# Minibinder variants against a peptidyl-prolyl cis-trans isomerase

The target was a peptidyl-prolyl cis-trans isomerase from Pseudomonadota.

Target sequence: MTADAIASTPSLPTVQQGSFLTLHYRLAGPAGDVINTFDEKPATLSVGTGELSPALEQRLIGLAEGTRATFELAAGEAFGERNPDMQQWVARKLLSELGDPDEEYAVGDVVEFPTPDGMGQYAGVVLQVSDDGAVRFDFNHPLAGVPVTFEVQLIGVL

Starting binder: QFRFRKMRNATVEDIFYTFYKQYLGLGDIEDEEVAYQARVRAALMPAEAGEPLVRALIRLLRELAR

Predicted structure:
Amino acid sequence: MTADAIASTPSLPTVQQGSFLTLHYRLAGPAGDVINTFDEKPATLSVGTGELSPALEQRLIGLAEGTRATFELAAGEAFGERNPDMQQWVARKLLSELGDPDEEYAVGDVVEFPTPDGMGQYAGVVLQVSDDGAVRFDFNHPLAGVPVTFEVQLIGVL
Amino acid sequence: QFRFRKMRNATVEDIFYTFYKQYLGLGDIEDEEVAYQARVRAALMPAEAGEPLVRALIRLLRELAR
């Protein structure tokens, strides 16, 4: 295709800063899919607003409407590394006072914490249980520190 | 008042829904389409977006332990 033919041929919109997208996507880690909109319905996203991981946003920029693409992102590229500052030990006494006193915690369990203002919740994942019954919770992004597969099907670019 | 609980049958999508509500300061979302978009958008947010909220929670947990 010549440069003149390209210039005169109508082109589909492409993703740029400020674009509003309708797309299917699949986000997966080594343990499998985390989100897969192909199984349900499309997502809507804004580009250039700070709402997207920069690495994922970078992969979307320049794609034409209708594109199907799959991206492999290295560990830490999409969602950073796990930050130890986002992890917290909670003593057994406090677990009993603020949670169900009879509850047993195991690695991988998900625990819902109220926000300080009481209006919402955080989720923490159990990383460790100590010999004295203290529990270490992880509040990092679930895909922090792991490789990520990001598959997309762009439906609309505005 | 401040009480936490283990989630039964939690999925990774439930974790993202919780994070998204906190990032945007949203309460319970009753509209199913709005809730769906919240979950699928939250999974793609920058990891550091929730950092201030998590730090506030950790500070509260440390204060309660004193």

All structures and binding effects described here were predicted by computation, and none was measured in a laboratory.

## The first two helices and the N-terminal loop

Round 1 introduced A43D into the binder's second helix, and the modelled interaction stayed about as strong as in the starting parent. The alanine had rested against target I35 and hydrogen-bonded through its backbone to target H141. Aspartate kept the I35 contact and reached target V34, but the hydrogen bond disappeared. The exchange brought no net benefit, and alanine was retained.

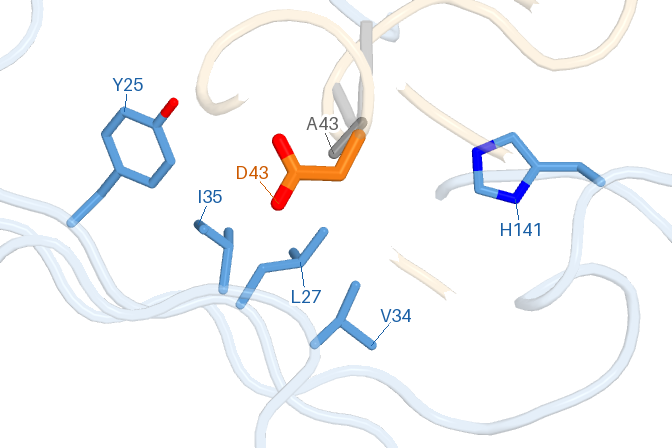
A43D near target V34, I35 and H141, with the old side chain in gray, the new one in orange and target residues in blue. These views use one predicted model apiece and draw its polar contacts as dashes; only those that persist from model to model count as bonds in the text.

In round 2, F19M in the first helix made little difference to the modelled interaction. Phenylalanine had only grazed target F139, N140 and P142, whereas the flexible methionine settled against target Y122, A123, F139 and P142. Nearby, however, binder I15 and Q22 lost some packing, which may have offset the gain. The parent was kept.

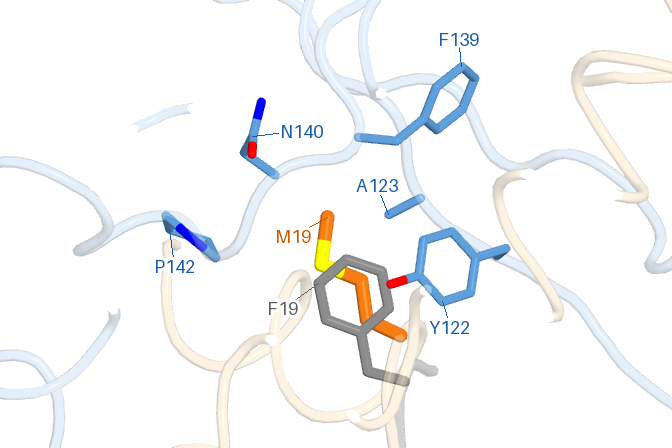
F19M with target Y122, A123, F139, N140 and P142.

Round 3 combined R3E and F4R in the N-terminal loop, and the modelled interaction got weaker. Binder R3 had hydrogen-bonded to the backbone of target E97 and G99, while glutamate hardly reached the target. Binder F4 had lain among target L95, L98, V111 and F113, with a backbone hydrogen bond to L98. Arginine gave these up, keeping contact with target G99 and bonding to target Y105. A charge probably suited this hydrophobic patch poorly, but either mutation could have caused the decline. Both were dropped.

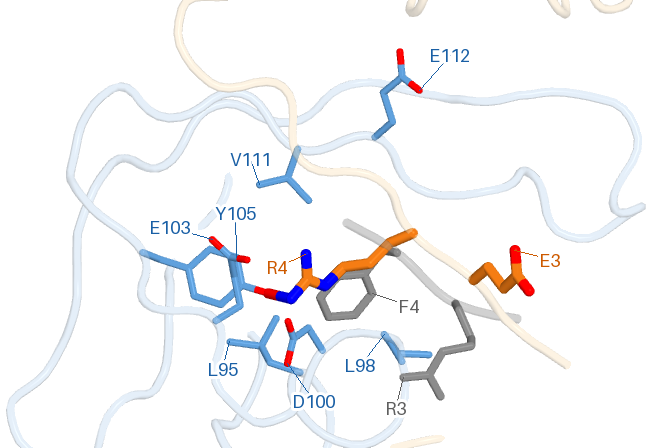
R3E and F4R with target L95, L98, Y105 and V111.

With R5Y in round 4, the modelled interaction was essentially unchanged. This loop arginine had held target E112 through both a salt bridge and a bond between backbones. Tyrosine preserved only the backbone bond, suggesting that the charge pair contributed little. It was not carried forward.

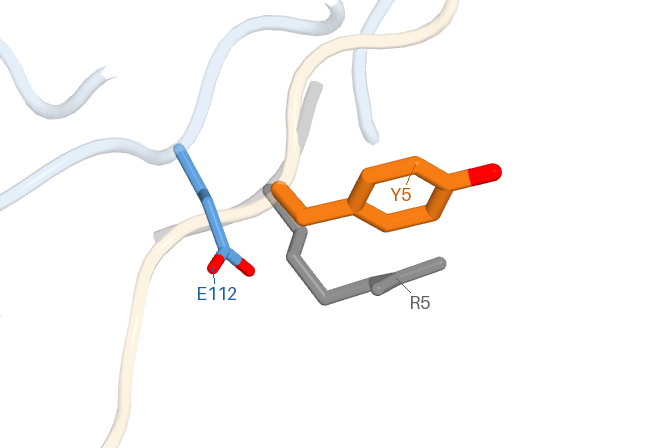
R5Y beside target E112.

Round 5 made V40A in the second helix, and the modelled interaction held steady. Valine's packing against target I35, T37 and A43 vanished with the shorter side chain, while the backbone hydrogen bond to target Y25 survived. That packing appeared dispensable, although the parent kept its valine.

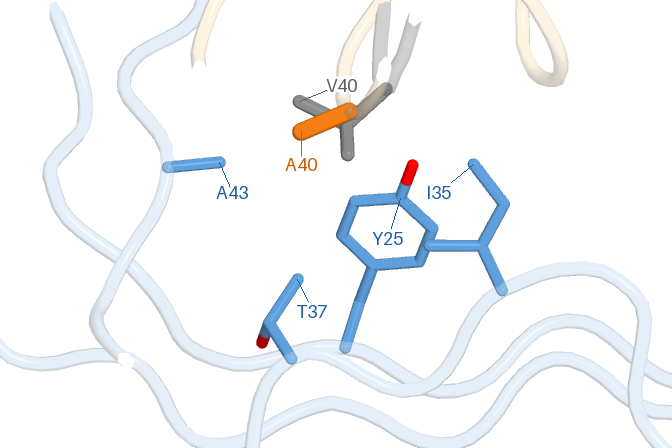
V40A with target Y25, I35, T37 and A43.

R5K, in round 6, left the modelled interaction neither stronger nor weaker. Lysine conserved the positive charge yet, like tyrosine, retained only the backbone bond to target E112. The two variants together pointed to the main chain as the useful part of this position. Arginine stayed.

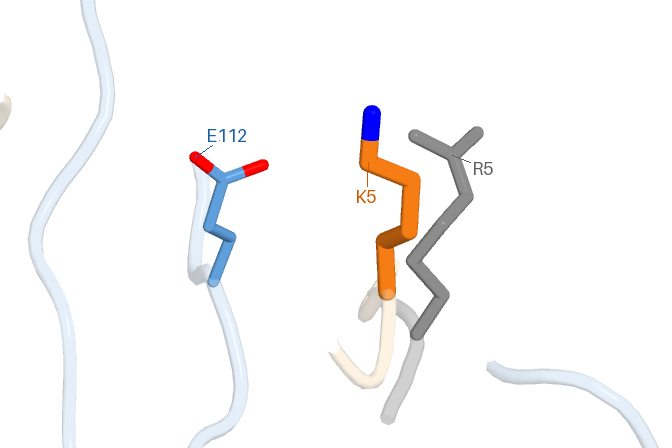
R5K beside target E112.

## The helical faces and the turn into the third helix

Round 7 paired Q22A in the first helix with G50L in the third, and the modelled interaction became stronger. Glutamine had touched target T115, G120, Q121 and Y122, of which alanine kept only Y122. Binder position 50 had no lasting target contact before or after. Elsewhere, binder F19 gained packing with target A123, and binder L61 with target F139.

The contacts did not readily explain the result. Alanine and leucine both favor helices, and replacing a flexible glycine may have steadied the fold, but neither mutation was tested alone. Both entered the new parent.

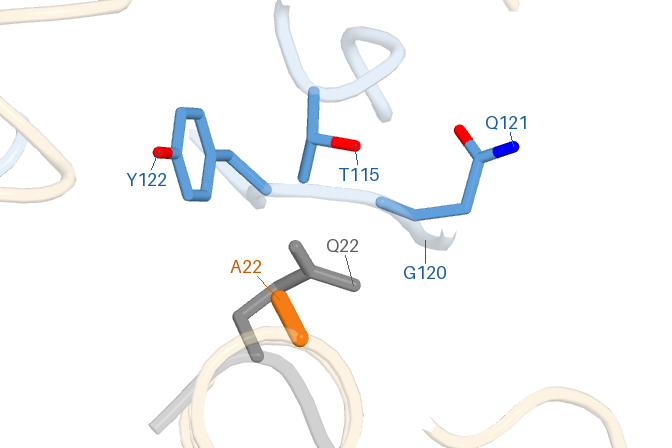
Q22A with target T115, G120, Q121 and Y122.

In round 8, T18S in the first helix produced about the same modelled interaction as this new parent. Serine lost threonine's packing against target Q121 but still hydrogen-bonded to the backbone of target A123. The shared hydroxyl seemed sufficient, with little owed to the methyl group. Threonine remained.

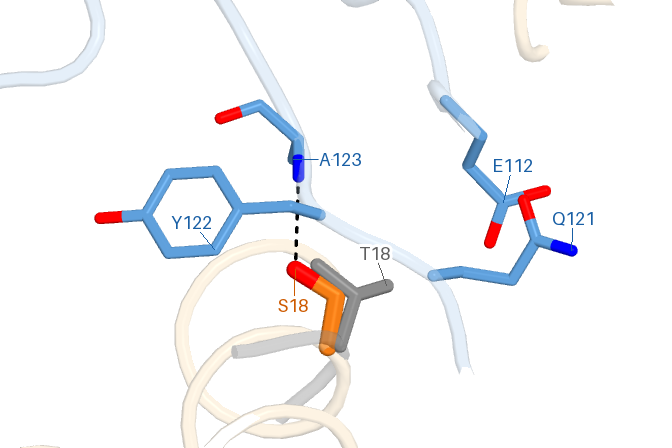
T18S with target Q121, Y122 and A123.

Round 9 placed L44S at the end of the second helix and weakened the modelled interaction. Leucine had nestled against target Y25, L27 and L45. Serine touched only Y25 among these, although the backbone bond to target S53 persisted. A small polar side chain probably left this hydrophobic pocket underfilled, and the backbone bond could not compensate. Leucine was kept.

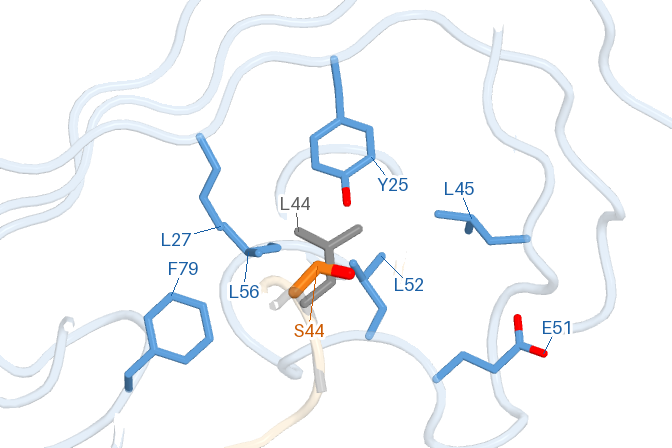
L44S with target Y25, L27, L45 and L52.

P46L and L53F came together in round 10, and the modelled interaction got far weaker. Binder P46, in the turn before the third helix, had lain along target G50 through S53, and binder L53 had touched target Y122. The variant could not be placed reliably on the target, so its contacts were unknown. Losing proline's rigidity may have disturbed the turn, or phenylalanine may have crowded the interface. Neither mutation was adopted.

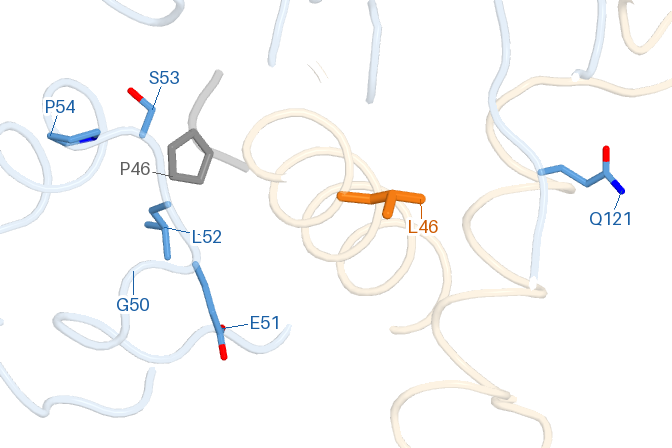
P46L, with the variant overlaid on the parent's pose, beside target G50, E51, L52 and S53.

Round 11 brought F16L to the first helix, giving a stronger modelled interaction. Leucine touched target H141 and P142, just as phenylalanine had, so the local contacts offered no explanation. Farther away, binder V12, A43 and L44 gained packing with target L143, I35 and F150, respectively, while contacts with target L27 and S53 were lost. The smaller side chain may have let the helices settle differently. F16L joined the parent.

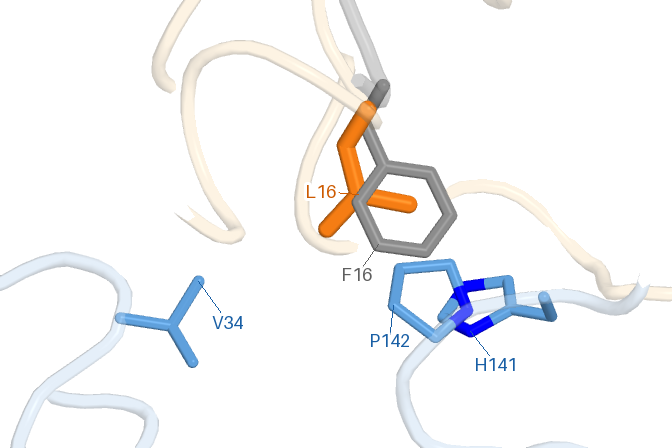
F16L with target V34, H141 and P142.

In round 12, F19N, a turn farther along that helix, strengthened the modelled interaction. Asparagine preserved phenylalanine's packing against target Y122 and A123 and added a hydrogen bond to the A123 backbone. Binder L53 also reached target T115, and binder V54 met target Y122 as binder T18 and A22 left it.

Methionine had added packing here without benefit, albeit in an earlier parent. The advantage therefore plausibly came from a short amide satisfying a backbone group that neither hydrophobic residue had bonded to. This variant became the parent.

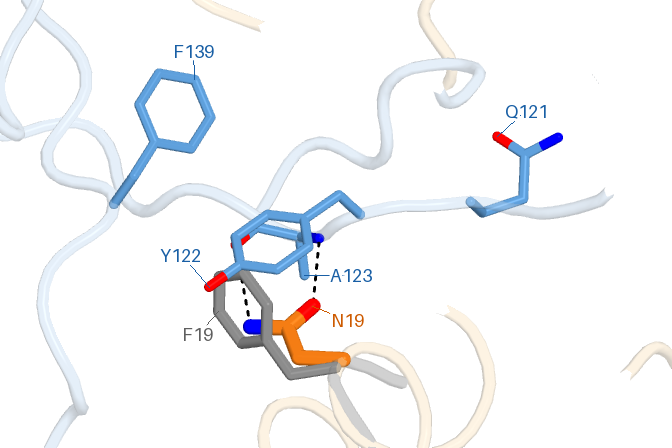
F19N with target Q121, Y122, A123 and F139.

## The N-terminal loop, the third helix and outlying contacts

Round 13 tested F4H, with no appreciable change in the modelled interaction. Histidine lost phenylalanine's contacts with target L94 and P114 but stayed against target L95, L98 and F113. It kept the backbone bond to L98 and added hydrogen bonds, including one to target Y105. A more polar ring thus seemed acceptable, perhaps trading hydrophobic burial for bonding. The parent retained phenylalanine.

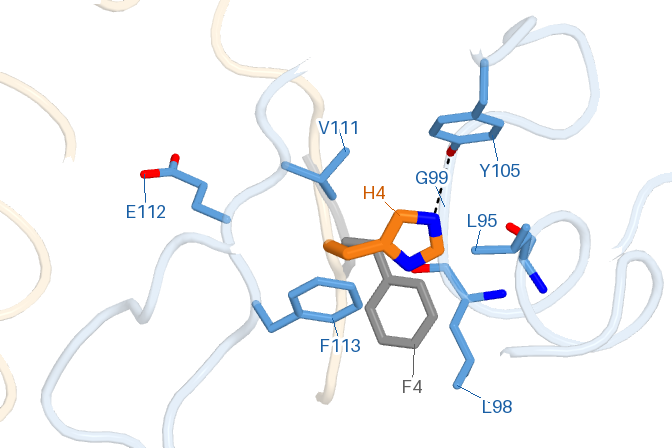
F4H with target L95, L98, Y105, V111 and F113.

After I58L in round 14, the modelled interaction was much as before. Both isomers reached from the third helix to target M86, Q88 and F139, so this surface appeared indifferent to where the side chain branched. Binder R5 lost its salt bridge to target E112, again without evident cost. Isoleucine stayed.

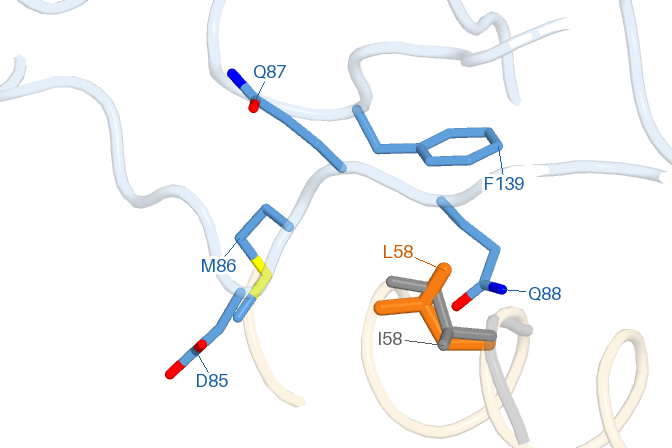
I58L with target M86, Q88 and F139.

Round 15 shortened a third-helix side chain with V54A, and the modelled interaction remained level. Valine had touched target M86, Y122 and F139, while alanine reached only Y122. Binder I58 still covered M86 and F139, which may have made the loss tolerable. The mutation was set aside.

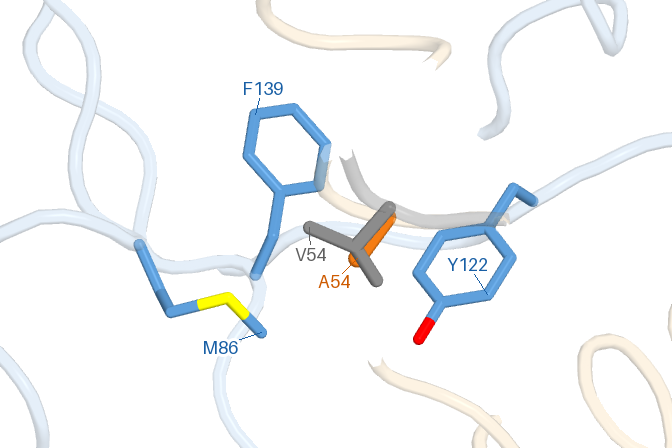
V54A with target M86, Y122 and F139.

F4L and V12E, combined in round 16, left the modelled interaction about where it was. Leucine kept the backbone bond to target L98 and lay against target L98, G99, V111 and F113, suggesting that a ring was not required. In the first helix, glutamate touched target V34 and P142 as valine had, possibly through its nonpolar stem. The parent did not change.

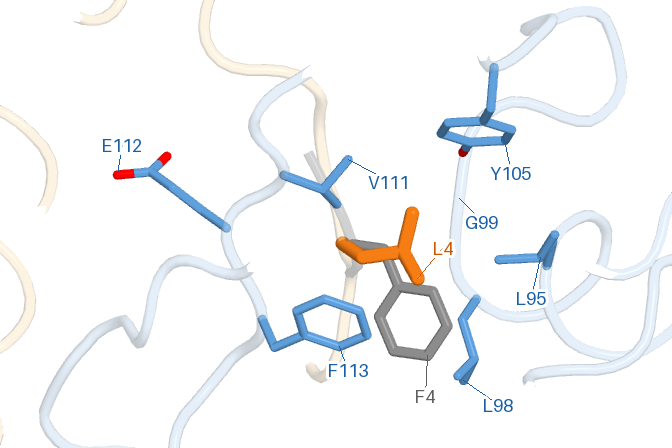
F4L with target L98, G99, V111 and F113.

Round 17 joined F4I with Y36F, and the modelled interaction showed no clear shift. Isoleucine likewise preserved the backbone bond and packed against target L98, V111 and F113. In the second helix, removing tyrosine's hydroxyl cost a hydrogen bond to the backbone of target K41, but the ring still leaned on target E40 and K41. The pair was tolerated but not carried forward.

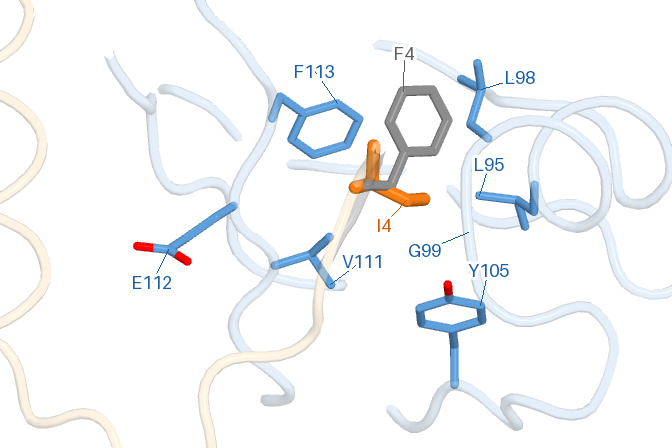
F4I with target L98, V111 and F113.

In round 18, V12I with I58L gave a modelled interaction comparable to the parent's. Isoleucine at binder position 12 added target L143 to valine's contacts with target V34 and P142. Leucine at position 58 behaved as it had alone, touching target M86, Q88 and F139. The added packing brought no apparent advantage, and neither mutation was kept.

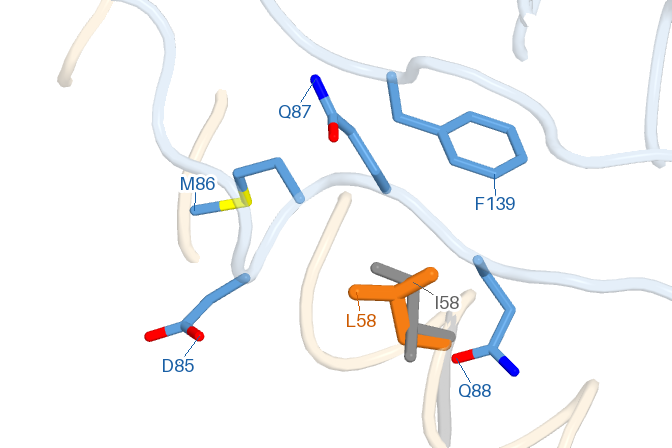
I58L beside target M86, Q88 and F139.

Round 19 made M7L in the N-terminal loop, and the strength of the modelled interaction scarcely moved. Leucine reproduced methionine's backbone bond to target V110 and its packing against target V110 and E112, as might be expected of a similarly sized hydrophobic residue. Methionine was retained.

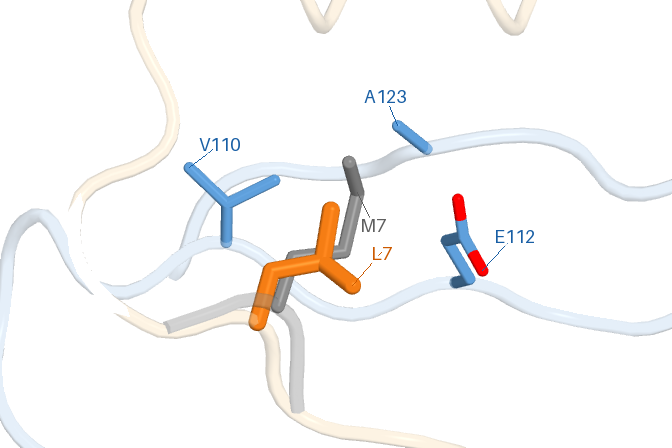
M7L with target V110, E112 and A123.

## The interface as a whole

The best design was the parent established in round 12, carrying F16L, F19N, Q22A and G50L. Its modelled interaction was far stronger than that of the starting binder, and its interface was predicted with confidence.

Best binder: QFRFRKMRNATVEDILYTNYKAYLGLGDIEDEEVAYQARVRAALMPAEALEPLVRALIRLLRELAR

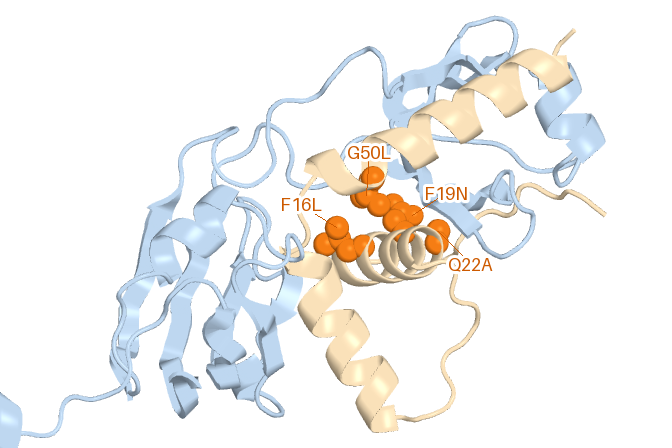
The whole final complex, with the target in pale blue, the binder in pale orange and the side chains that differ from the start as orange spheres.

The predictions favored an N-terminal loop held by backbone hydrogen bonds from binder positions 4, 5 and 7 to target L98, E112 and V110. Position 4 suited a sizeable uncharged side chain, whether a ring or a branched chain, while position 5 did not need its salt bridge.

In the first helix, they favored leucine over phenylalanine at position 16, against target H141 and P142, and asparagine at 19, where it could bond to the backbone of target A123. Alanine at 22 and leucine at 50 were favored as a pair. The second helix was best served by a hydrophobic residue such as leucine at 44, filling the pocket around target Y25, L27 and L45. The third laid binder L57, I58 and L61 across target M86, F113 and F139, although of these binder residues only I58 was varied.

The predictions argued against a small polar residue at binder position 44, against combining glutamate at 3 with arginine at 4, and against replacing P46 and L53 together with bulkier residues. Extra hydrophobic contact at positions 12 or 19 offered little. Overall, they favored a binder that kept its hydrophobic anchors covered and offered hydrogen-bond partners to the target's accessible backbone.